Client: The target is a bacterial lysozyme: MRASVSSKFLDFTKPLEGYVEYMYADIKGLVTVGIGNLIDPVNTATSLPFVDKKTGRRATKQEIVAEWNLIKDPRGTRGLARKGHRACAPLTKLRLTEAAIHDLCERKLNSNEANLKKVTEFQAFDSWPADAQLALLSMAWAMGPGFASAGKWPKFRKACGAMDFDAAAANCQMSTTGNPGLIKRNTENQTLLRNAAAVLAGEADGFYNRETLYWPQINAKPVAM

The starting minibinder is: GIVFTKDEFDDFFDILEGENYGEEDYNSEDDEDVESLEEINKALKAYFVEGSVSLESLSPSAQEAIRFLESVMRDYFEENGKDSFLEYLESIS

The two are predicted to dock like this:
């Protein structure tokens, strides 16, 4: 991905996902940390450098498993999945440091990029405008890097394969039924893809370039010749 | 050929498809003509766990899903030094 995308991804993603240093249950009862980083099943959590909130001491594997199971709430007795992440704050003794969350997010972002490029219509990803790269990475963050791998998203994939980012913007909406939090992500993704289309239309005149991330908004107008 | 126990496949499946993959939350409007997630998952288990089907006998969408997952698994094992996956690929080639 372009340097402008990797440097801005956390600022883009925090308003969409939140920022939580401790383990919590998401709305589906899956254990989560950071910026919507899933750490379910438990073996994905035990590899992370959790520390004691009070002392900063590195947690043992057994301490991570115990807190993970508490937050997992397999019997549903605490209702943690329906109470939001703040209900988990007083129950947790462990956190990730800011540096550990940034490293976790960077690794996931790089892994998602590598896997997205395995989709035929996304193979030219490195040549896309920065805004289009961020849009695809945003979709993969919400849906996983395999979201289009089973014949899914045929109109979006066709548009991306043709580098027709206006058509991609018209076909990038995720279902918001039962998940109104995706409304904002859909709006941001459409803005990003429309910016990318404007970059391609204006780059030959030297007005835009592909390396620059124009998000949140493409502000400069092409000069009429 | 059978590559994974059910438990091994379930662990890799969570890594490979991403977490919270809900059909209702993640489908586009034009996906209604595509195989259901349940049908794709049955094909994945038949191929990776049971070894009961060849790739060529599956639908185009199932073949695409399997090729994607094999590519992700290959990268995972190469990055993590998991010689067992490379041995598996050699045994089916």
């Amino acid at each position: 991905m372009r340097a402008s995308v990797s440097s801005k991804f956390l600022d883009f993603t925090k308003p969409l996902e939140g920022y939580v240093e401790y383990m919590y249950a998401d709305i589906k009862g899956l254990v989560t940390v950071g910026i919507g980083n899933l750490i379910d099943p438990v073996n994905t959590a035990t590899s992370l450098p959790f520390v004691d909130k009070k002392t900063g001491r590195r947690a043992t594997k057994q301490e991570i498993v115990a807190e993970w199971n508490l937050i997992k709430d397999p019997r549903g007795t605490r209702g943690l999945a329906r109470k939001g992440h703040r209900a988990c704050a007083p129950l947790t003794k462990l956190r990730l440091t800011e540096a550990a969350i940034h490293d976790l997010c960077e690794r996931k972002l790089n892994s998602n990029e590598a896997n997205l490029k395995k989709v035929t219509e996304f193979q030219a990803f490195d040549s896309w405008p920065a805004d289009a790269q961020l849009a695809l990475l945003s979709m993969a963050w919400a849906m996983g890097p395999g979201f289009a791998s089973a014949g899914k998203w045929p109109k979006f994939r066709k548009a991306c394969g043709a580098m027709d980012f206006d058509a991609a913007a018209a076909n990038c909406q995720m279902s918001t039924t039962g998940n109104p939090g995706l409304i904002k992500r859909n709006t941001e993704n459409q803005t990003l893809l429309r910016n990318a289309a404007a970059v391609l239309a204006g780059e030959a005149d030297g007005f835009y370039n592909r390396e620059t991330l124009y998000w949140p908004q493409i502000n400069a107008k092409p000069v009429a010749m | 050929g059978i590559v994974f126990t059910k438990d091994e496949f379930d662990d890799f499946f969570d890594i490979l498809e991403g977490e919270n993959y809900g059909e209702e939350d993640y489908n586009s409007e034009d996906d209604e003509d595509v195989e259901s997630l349940e049908e794709i998952n049955k094909a994945l288990k038949a191929y990776f766990v049971e070894g009961s089907v060849s790739l060529e006998s599956l639908s185009p969408s199932a073949q695409e899903a399997i090729r994607f997952l094999e590519s992700v698994m290959r990268d995972y094992f190469e990055e993590n030094g998991k010689d067992s996956f490379l041995e598996y690929l050699e045994s089916i080639s």

All structures and binding outcomes here are computational predictions, not measurements.

How does a mutant with the binder changes Glu19Val, Tyr21Met and Glu64Gln fare?

Consultant: It scores far below the starting design, which remains the reference. Binder Glu64 normally forms a salt bridge with target Arg157, which neutral glutamine cannot do. That may matter, but the mutant has no reliable pose, and three changes share the result.

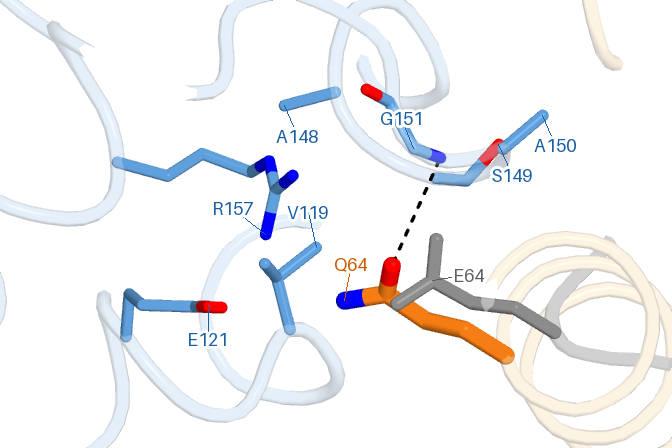
Glu64Gln near target Ser149, Gly151 and Arg157, with the old side chain gray, the new orange and target residues blue. These views use one predicted model apiece and draw its polar contacts as dashes; only those that persist from model to model count as bonds in the text.

Client: What about Glu24His, Glu64Arg and Val72Asp?

Consultant: Predicted binding is far weaker, again without a dependable pose. Arginine would bring a positive charge toward target Arg157, and aspartate replaces a valine resting against target Asn115 and Lys118. Either could contribute.

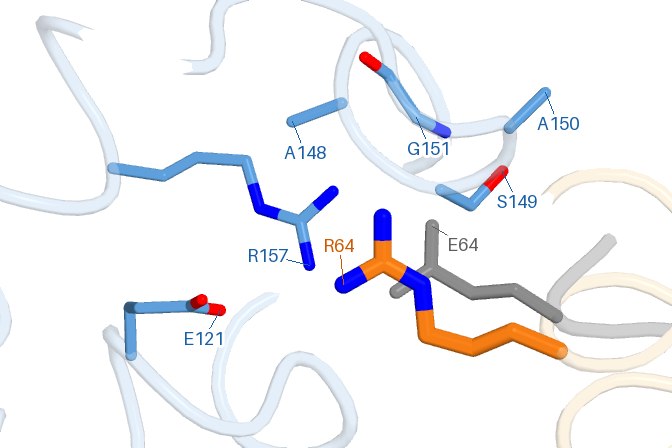
Glu64Arg overlaid on the earlier pose, near target Glu121 and Arg157.

Client: And Tyr21Trp with Asp30Trp?

Consultant: The pair is predicted to be tolerated, leaving the reference unchanged. Binder position 21 still only grazes the target, while position 30 gives up target Pro154 and Lys155. New contacts from binder Tyr26 and Ser28 may compensate.

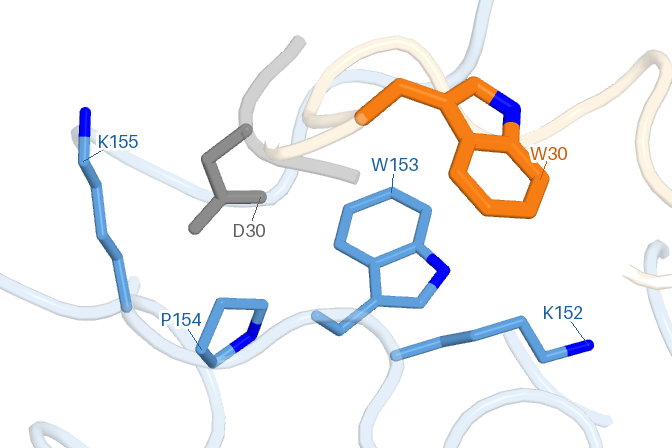
Asp30Trp with target Pro154 and Lys155.

Client: What does Glu23Lys do alone?

Consultant: It brings a predicted gain and becomes the reference. The glutamate brushes target Lys152, whereas the lysine lightly meets target Lys28, Ala142 and Met143. Binder Asn20 and Gly22 gain backbone hydrogen bonds to target Gly146 and Met143, so the benefit may lie in how the loop settles.

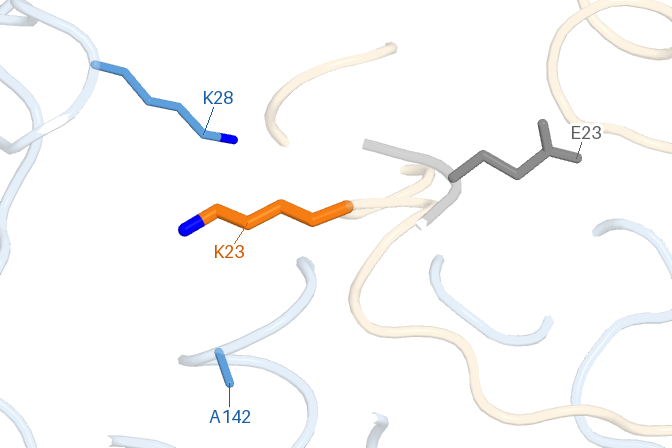
Glu23Lys near target Lys28 and Ala142, with the old binder overlaid on the new pose.

Client: How about Lys23His with Ser91Asp?

Consultant: Predicted binding is about level, so the reference keeps Lys23. The histidine lies against target Leu30, and its backbone hydrogen-bonds to target Lys28. Binder position 91 makes no lasting contact. Lysine seems not to be the only workable choice.

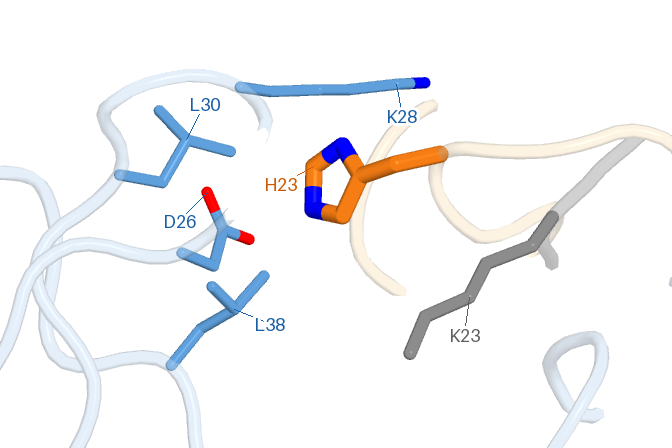
Lys23His near target Lys28 and Leu30, with the old binder overlaid on the new pose.

Client: What happens with Asp25Leu, Ser36Asn and Ser91Glu?

Consultant: This mutant is expected to be a weaker binder. The pose shifts, moving position 25 from near target Ser175 toward target Ser149 and Ala150, and backbone hydrogen bonds to target Met143, Gly146 and Ser175 disappear. The leucine is a plausible cause, since the other two positions lack stable contacts, but it is not isolated.

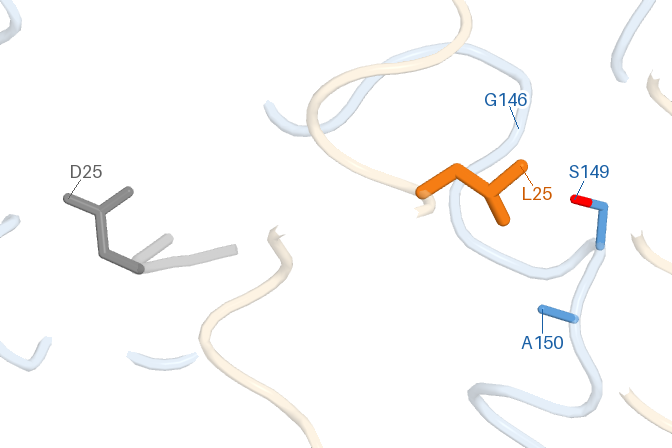
Asp25Leu near target Gly146, Ser149 and Ala150, with the old binder overlaid on the new pose.

Client: And Thr5Ser, Ile15Tyr and Gly18Ile?

Consultant: That mutant scores far above the reference and replaces it. Two previously unengaged helix positions now reach the target: Tyr15 meets target Leu38, and Ile18 meets target Leu30. Ser5 stays out of contact. Binder Glu19 also reaches that Leu38, and binder Lys23 forms a salt bridge with target Asp26. Covering the leucines with large nonpolar surfaces probably helps, though no single change can take the credit.

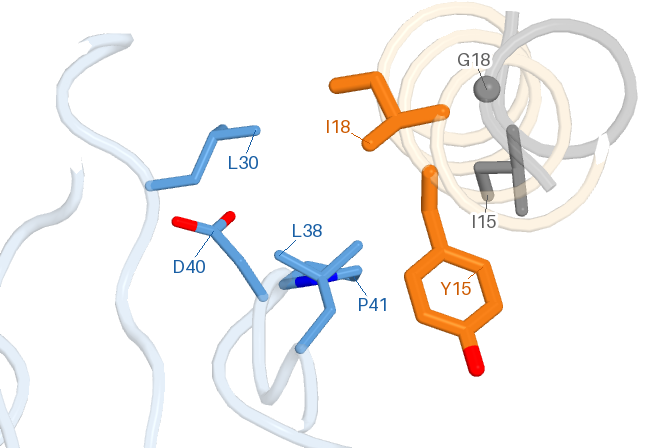
Ile15Tyr and Gly18Ile with target Leu30, Leu38 and Pro41.

Client: What about Leu37Arg?

Consultant: It is predicted to be damaging. Both side chains only skim target Lys152, but binder Asp25 loses its salt bridge to that lysine, and binder Asn27 lets go of target Trp153. An extra positive charge may unsettle this neighborhood.

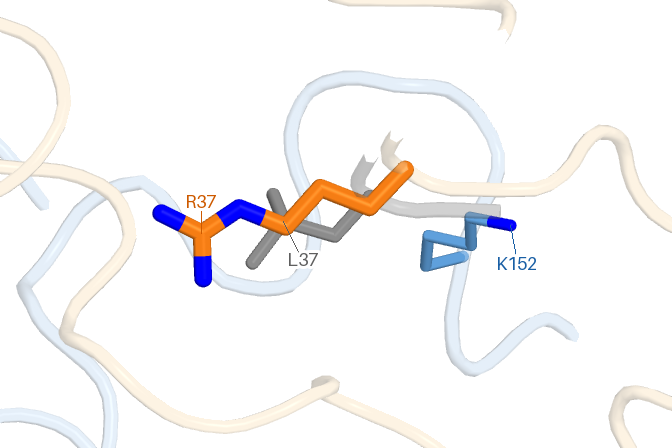
Leu37Arg beside target Lys152.

Client: How does Lys23Glu compare?

Consultant: It is probably a predicted loss, though the call is uncertain. Position 23 still touches target Lys28, but its salt bridge with target Asp26 gives way to two neighboring negative charges, which should repel.

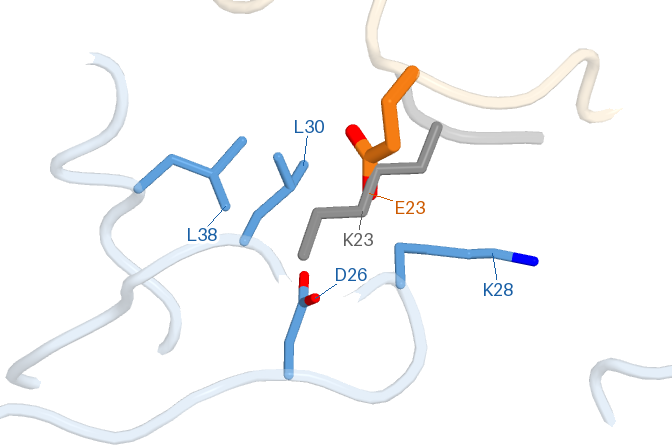
Lys23Glu with target Asp26, Lys28 and Leu30.

Client: And Phe12Tyr, Tyr21Trp and Ser61Ile?

Consultant: Predicted binding is much weaker, with no trustworthy pose to explain it. In the reference, binder Tyr21 rests on target Gly146 and hydrogen-bonds to target Ser149, while binder Ser61 lies near target Ala150. Added bulk could crowd either site, although Trp21 is tolerated in an earlier mutant.

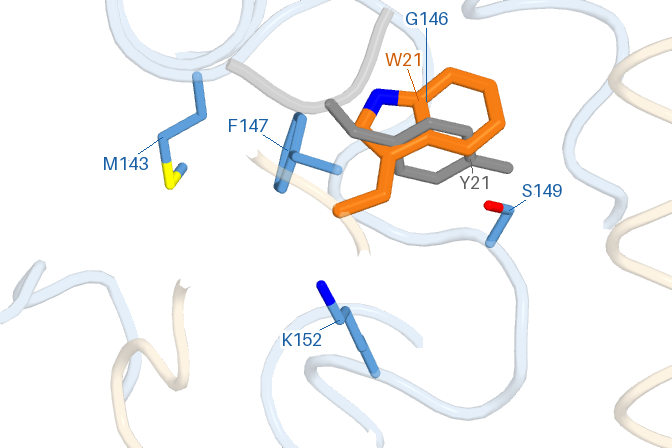
Tyr21Trp with target Met143, Gly146 and Ser149.

Client: What comes of Lys23Arg with Ser71Ala?

Consultant: The pair scores below the reference. Arginine keeps the salt bridge to target Asp26 but loses the packing against target Lys28. Alanine still touches target Lys118, without serine's hydrogen bonds to it. Either loss could be responsible.

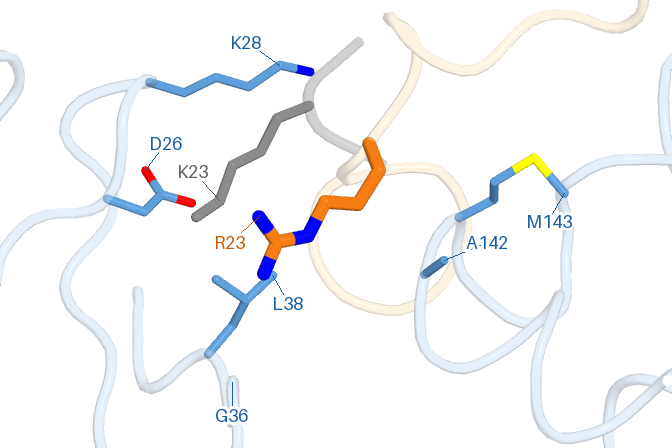
Lys23Arg with target Asp26 and Lys28.

Client: What about Tyr21Thr with Ser28Leu?

Consultant: That gives a large predicted loss. The shorter threonine loses the hydrogen bond to target Ser149 and hardly reaches target Gly146. Leucine stays against target Met174 and Ser175 but forfeits serine's hydrogen bond to the backbone of target Gln173. Both sites may depend on a well-placed hydroxyl.

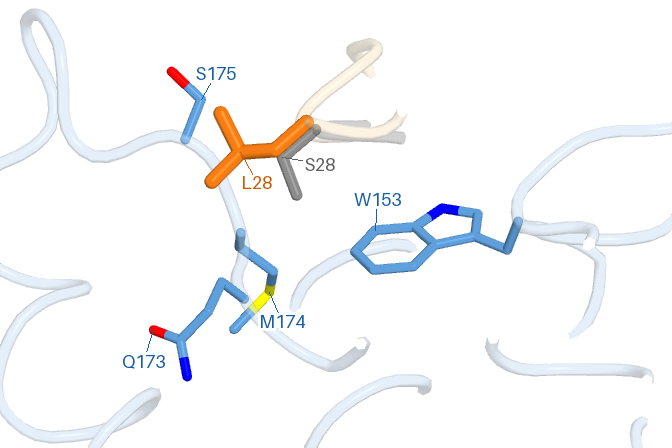
Ser28Leu with target Gln173, Met174 and Ser175.

Client: And Val72Ser alone?

Consultant: It is predicted to be severely damaging. Valine sits against target Asn115 and Lys118, and serine trades that packing for a hydrogen bond to the asparagine. Some distant loop contacts also vanish. Nonpolar bulk appears more useful here than a polar bond that must compete with water.

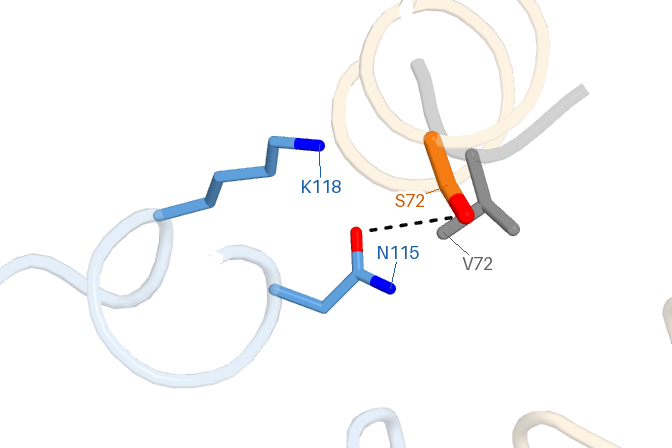
Val72Ser with target Asn115 and Lys118.

Client: How does Glu19Tyr fare?

Consultant: It is expected to be a weaker binder. Glutamate leans on target Leu38, whereas tyrosine finds no consistent partner, and binder Tyr15 loses that leucine too. The ring apparently fits less well than the flexible chain.

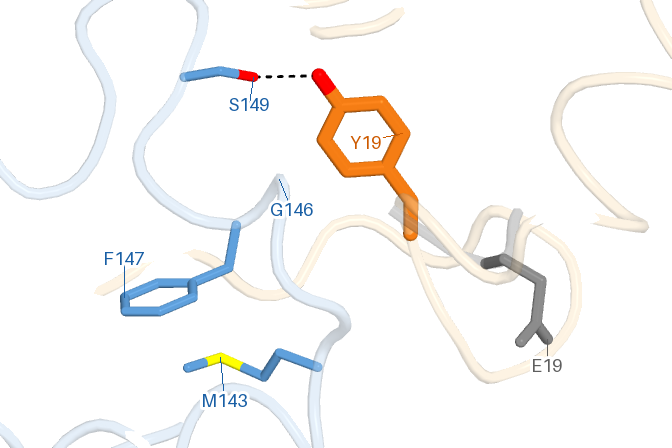
Glu19Tyr with target Met143, Gly146 and Phe147, the old binder overlaid on the new pose.

Client: What does Ser71Gln do?

Consultant: It scores far below the reference. Glutamine still touches target Lys118, but serine's backbone and side-chain hydrogen bonds to it are both gone, as are distant contacts with target Leu38. Polarity alone seems insufficient, and serine's short reach may set the geometry.

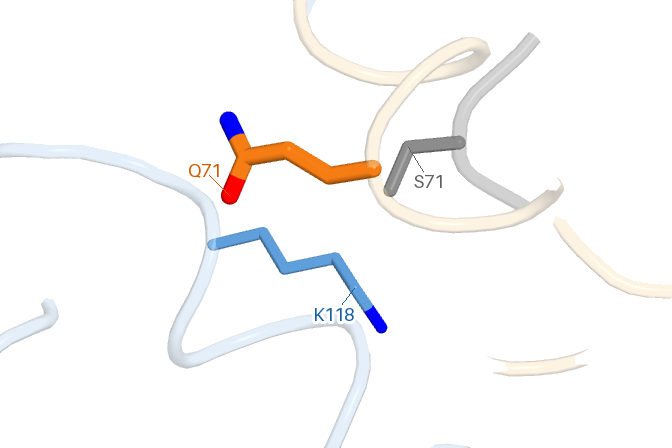
Ser71Gln beside target Lys118.

Client: And Val3Glu with Glu17Phe?

Consultant: The pair is predicted to be advantageous and joins the reference. Neither position holds a target contact before or after, so direct contacts do not explain it. Elsewhere the binder loop rearranges: Asn27 leaves target Trp153 for a backbone hydrogen bond with target Ser175, Ser28 moves onto that tryptophan, and Asp30 meets target Lys155.

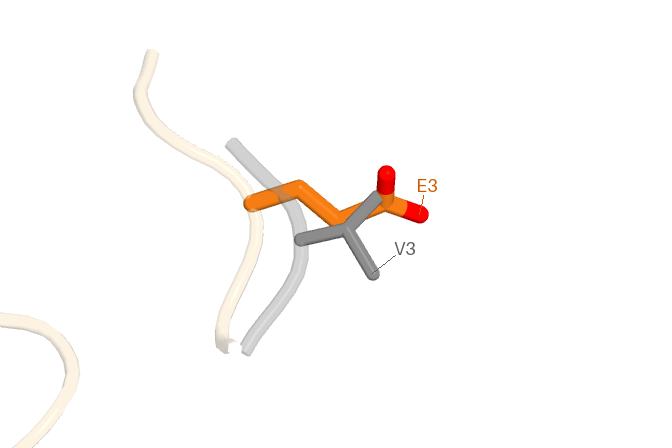
Val3Glu, with no target residue near enough to draw.

Client: What about Glu19Gln with Ser71Asp?

Consultant: Predicted binding is weaker. Binder Gln19 only brushes target Leu38, and Asp71 loses the hydrogen bonds to target Lys118, forming no salt bridge despite its charge. This fits a preference for serine, though the two effects cannot be separated.

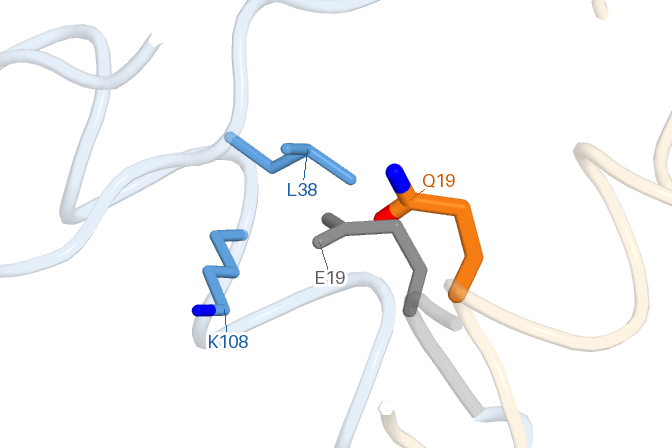
Glu19Gln with target Leu38 and Lys108.

Client: And Gly22Ser with Lys23Arg?

Consultant: The result is a predicted loss. Serine keeps glycine's backbone hydrogen bond to target Met143 and adds packing there. Arginine retains the salt bridge to target Asp26 but loses target Leu30 and a backbone hydrogen bond to target Lys28. The loop may accommodate the larger residues poorly.

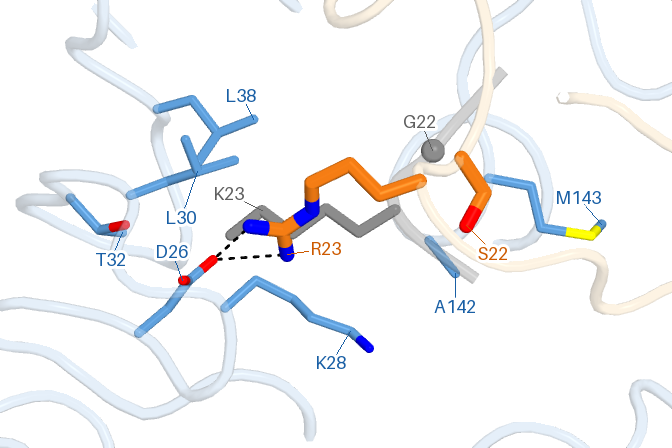
Gly22Ser and Lys23Arg with target Asp26, Lys28, Leu30 and Met143.

Client: Which design is best overall?

Consultant: The one carrying Val3Glu, Thr5Ser, Ile15Tyr, Glu17Phe, Gly18Ile and Glu23Lys. Its interface is confidently modelled, and its predicted binding is far stronger than the starting design's.

Its sequence is: GIEFSKDEFDDFFDYLFIENYGKEDYNSEDDEDVESLEEINKALKAYFVEGSVSLESLSPSAQEAIRFLESVMRDYFEENGKDSFLEYLESIS

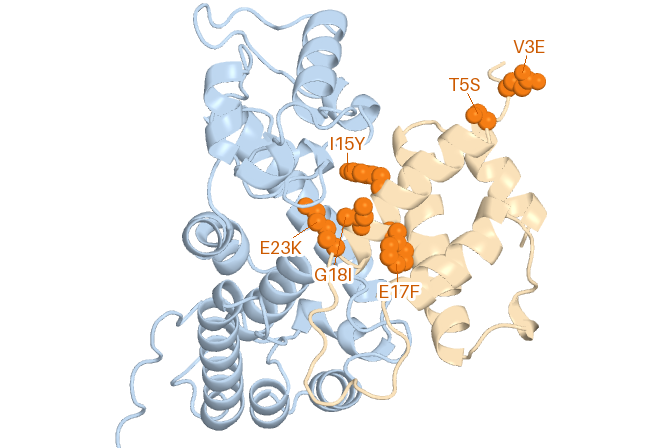
The final complex, with the target pale blue, the binder pale orange and the changed side chains as orange spheres.

Client: So what does this target want from a binder?

Consultant: The predictions favor contact in three regions. On the binder's first helix, they favor large nonpolar surfaces at 15 and 18, with Glu19 alongside, around target Leu38. Binder Tyr21 adds a ring against target Gly146 and a hydrogen bond to target Ser149.

In the following loop, they favor Gly22 and Lys23, the lysine pairing with target Asp26. Acidic binder residues 24, 25 and 30 pair with target Lys28, Lys152 and Lys155, while binder Tyr26 lies against target Met143 and Met174.

On the third helix, the favored design retains Glu64 opposite target Arg157 and surrounds target Lys118 with aromatic Phe68, small polar Ser71, nonpolar Val72 and acidic Asp75.

Single changes argue against serine at 72, glutamine at 71, tyrosine at 19, arginine at 37 and, less certainly, glutamate at 23. Replacing Glu64, shrinking Tyr21 or putting arginine at 23 also looks unfavorable in the predictions, but that evidence comes only from combined changes.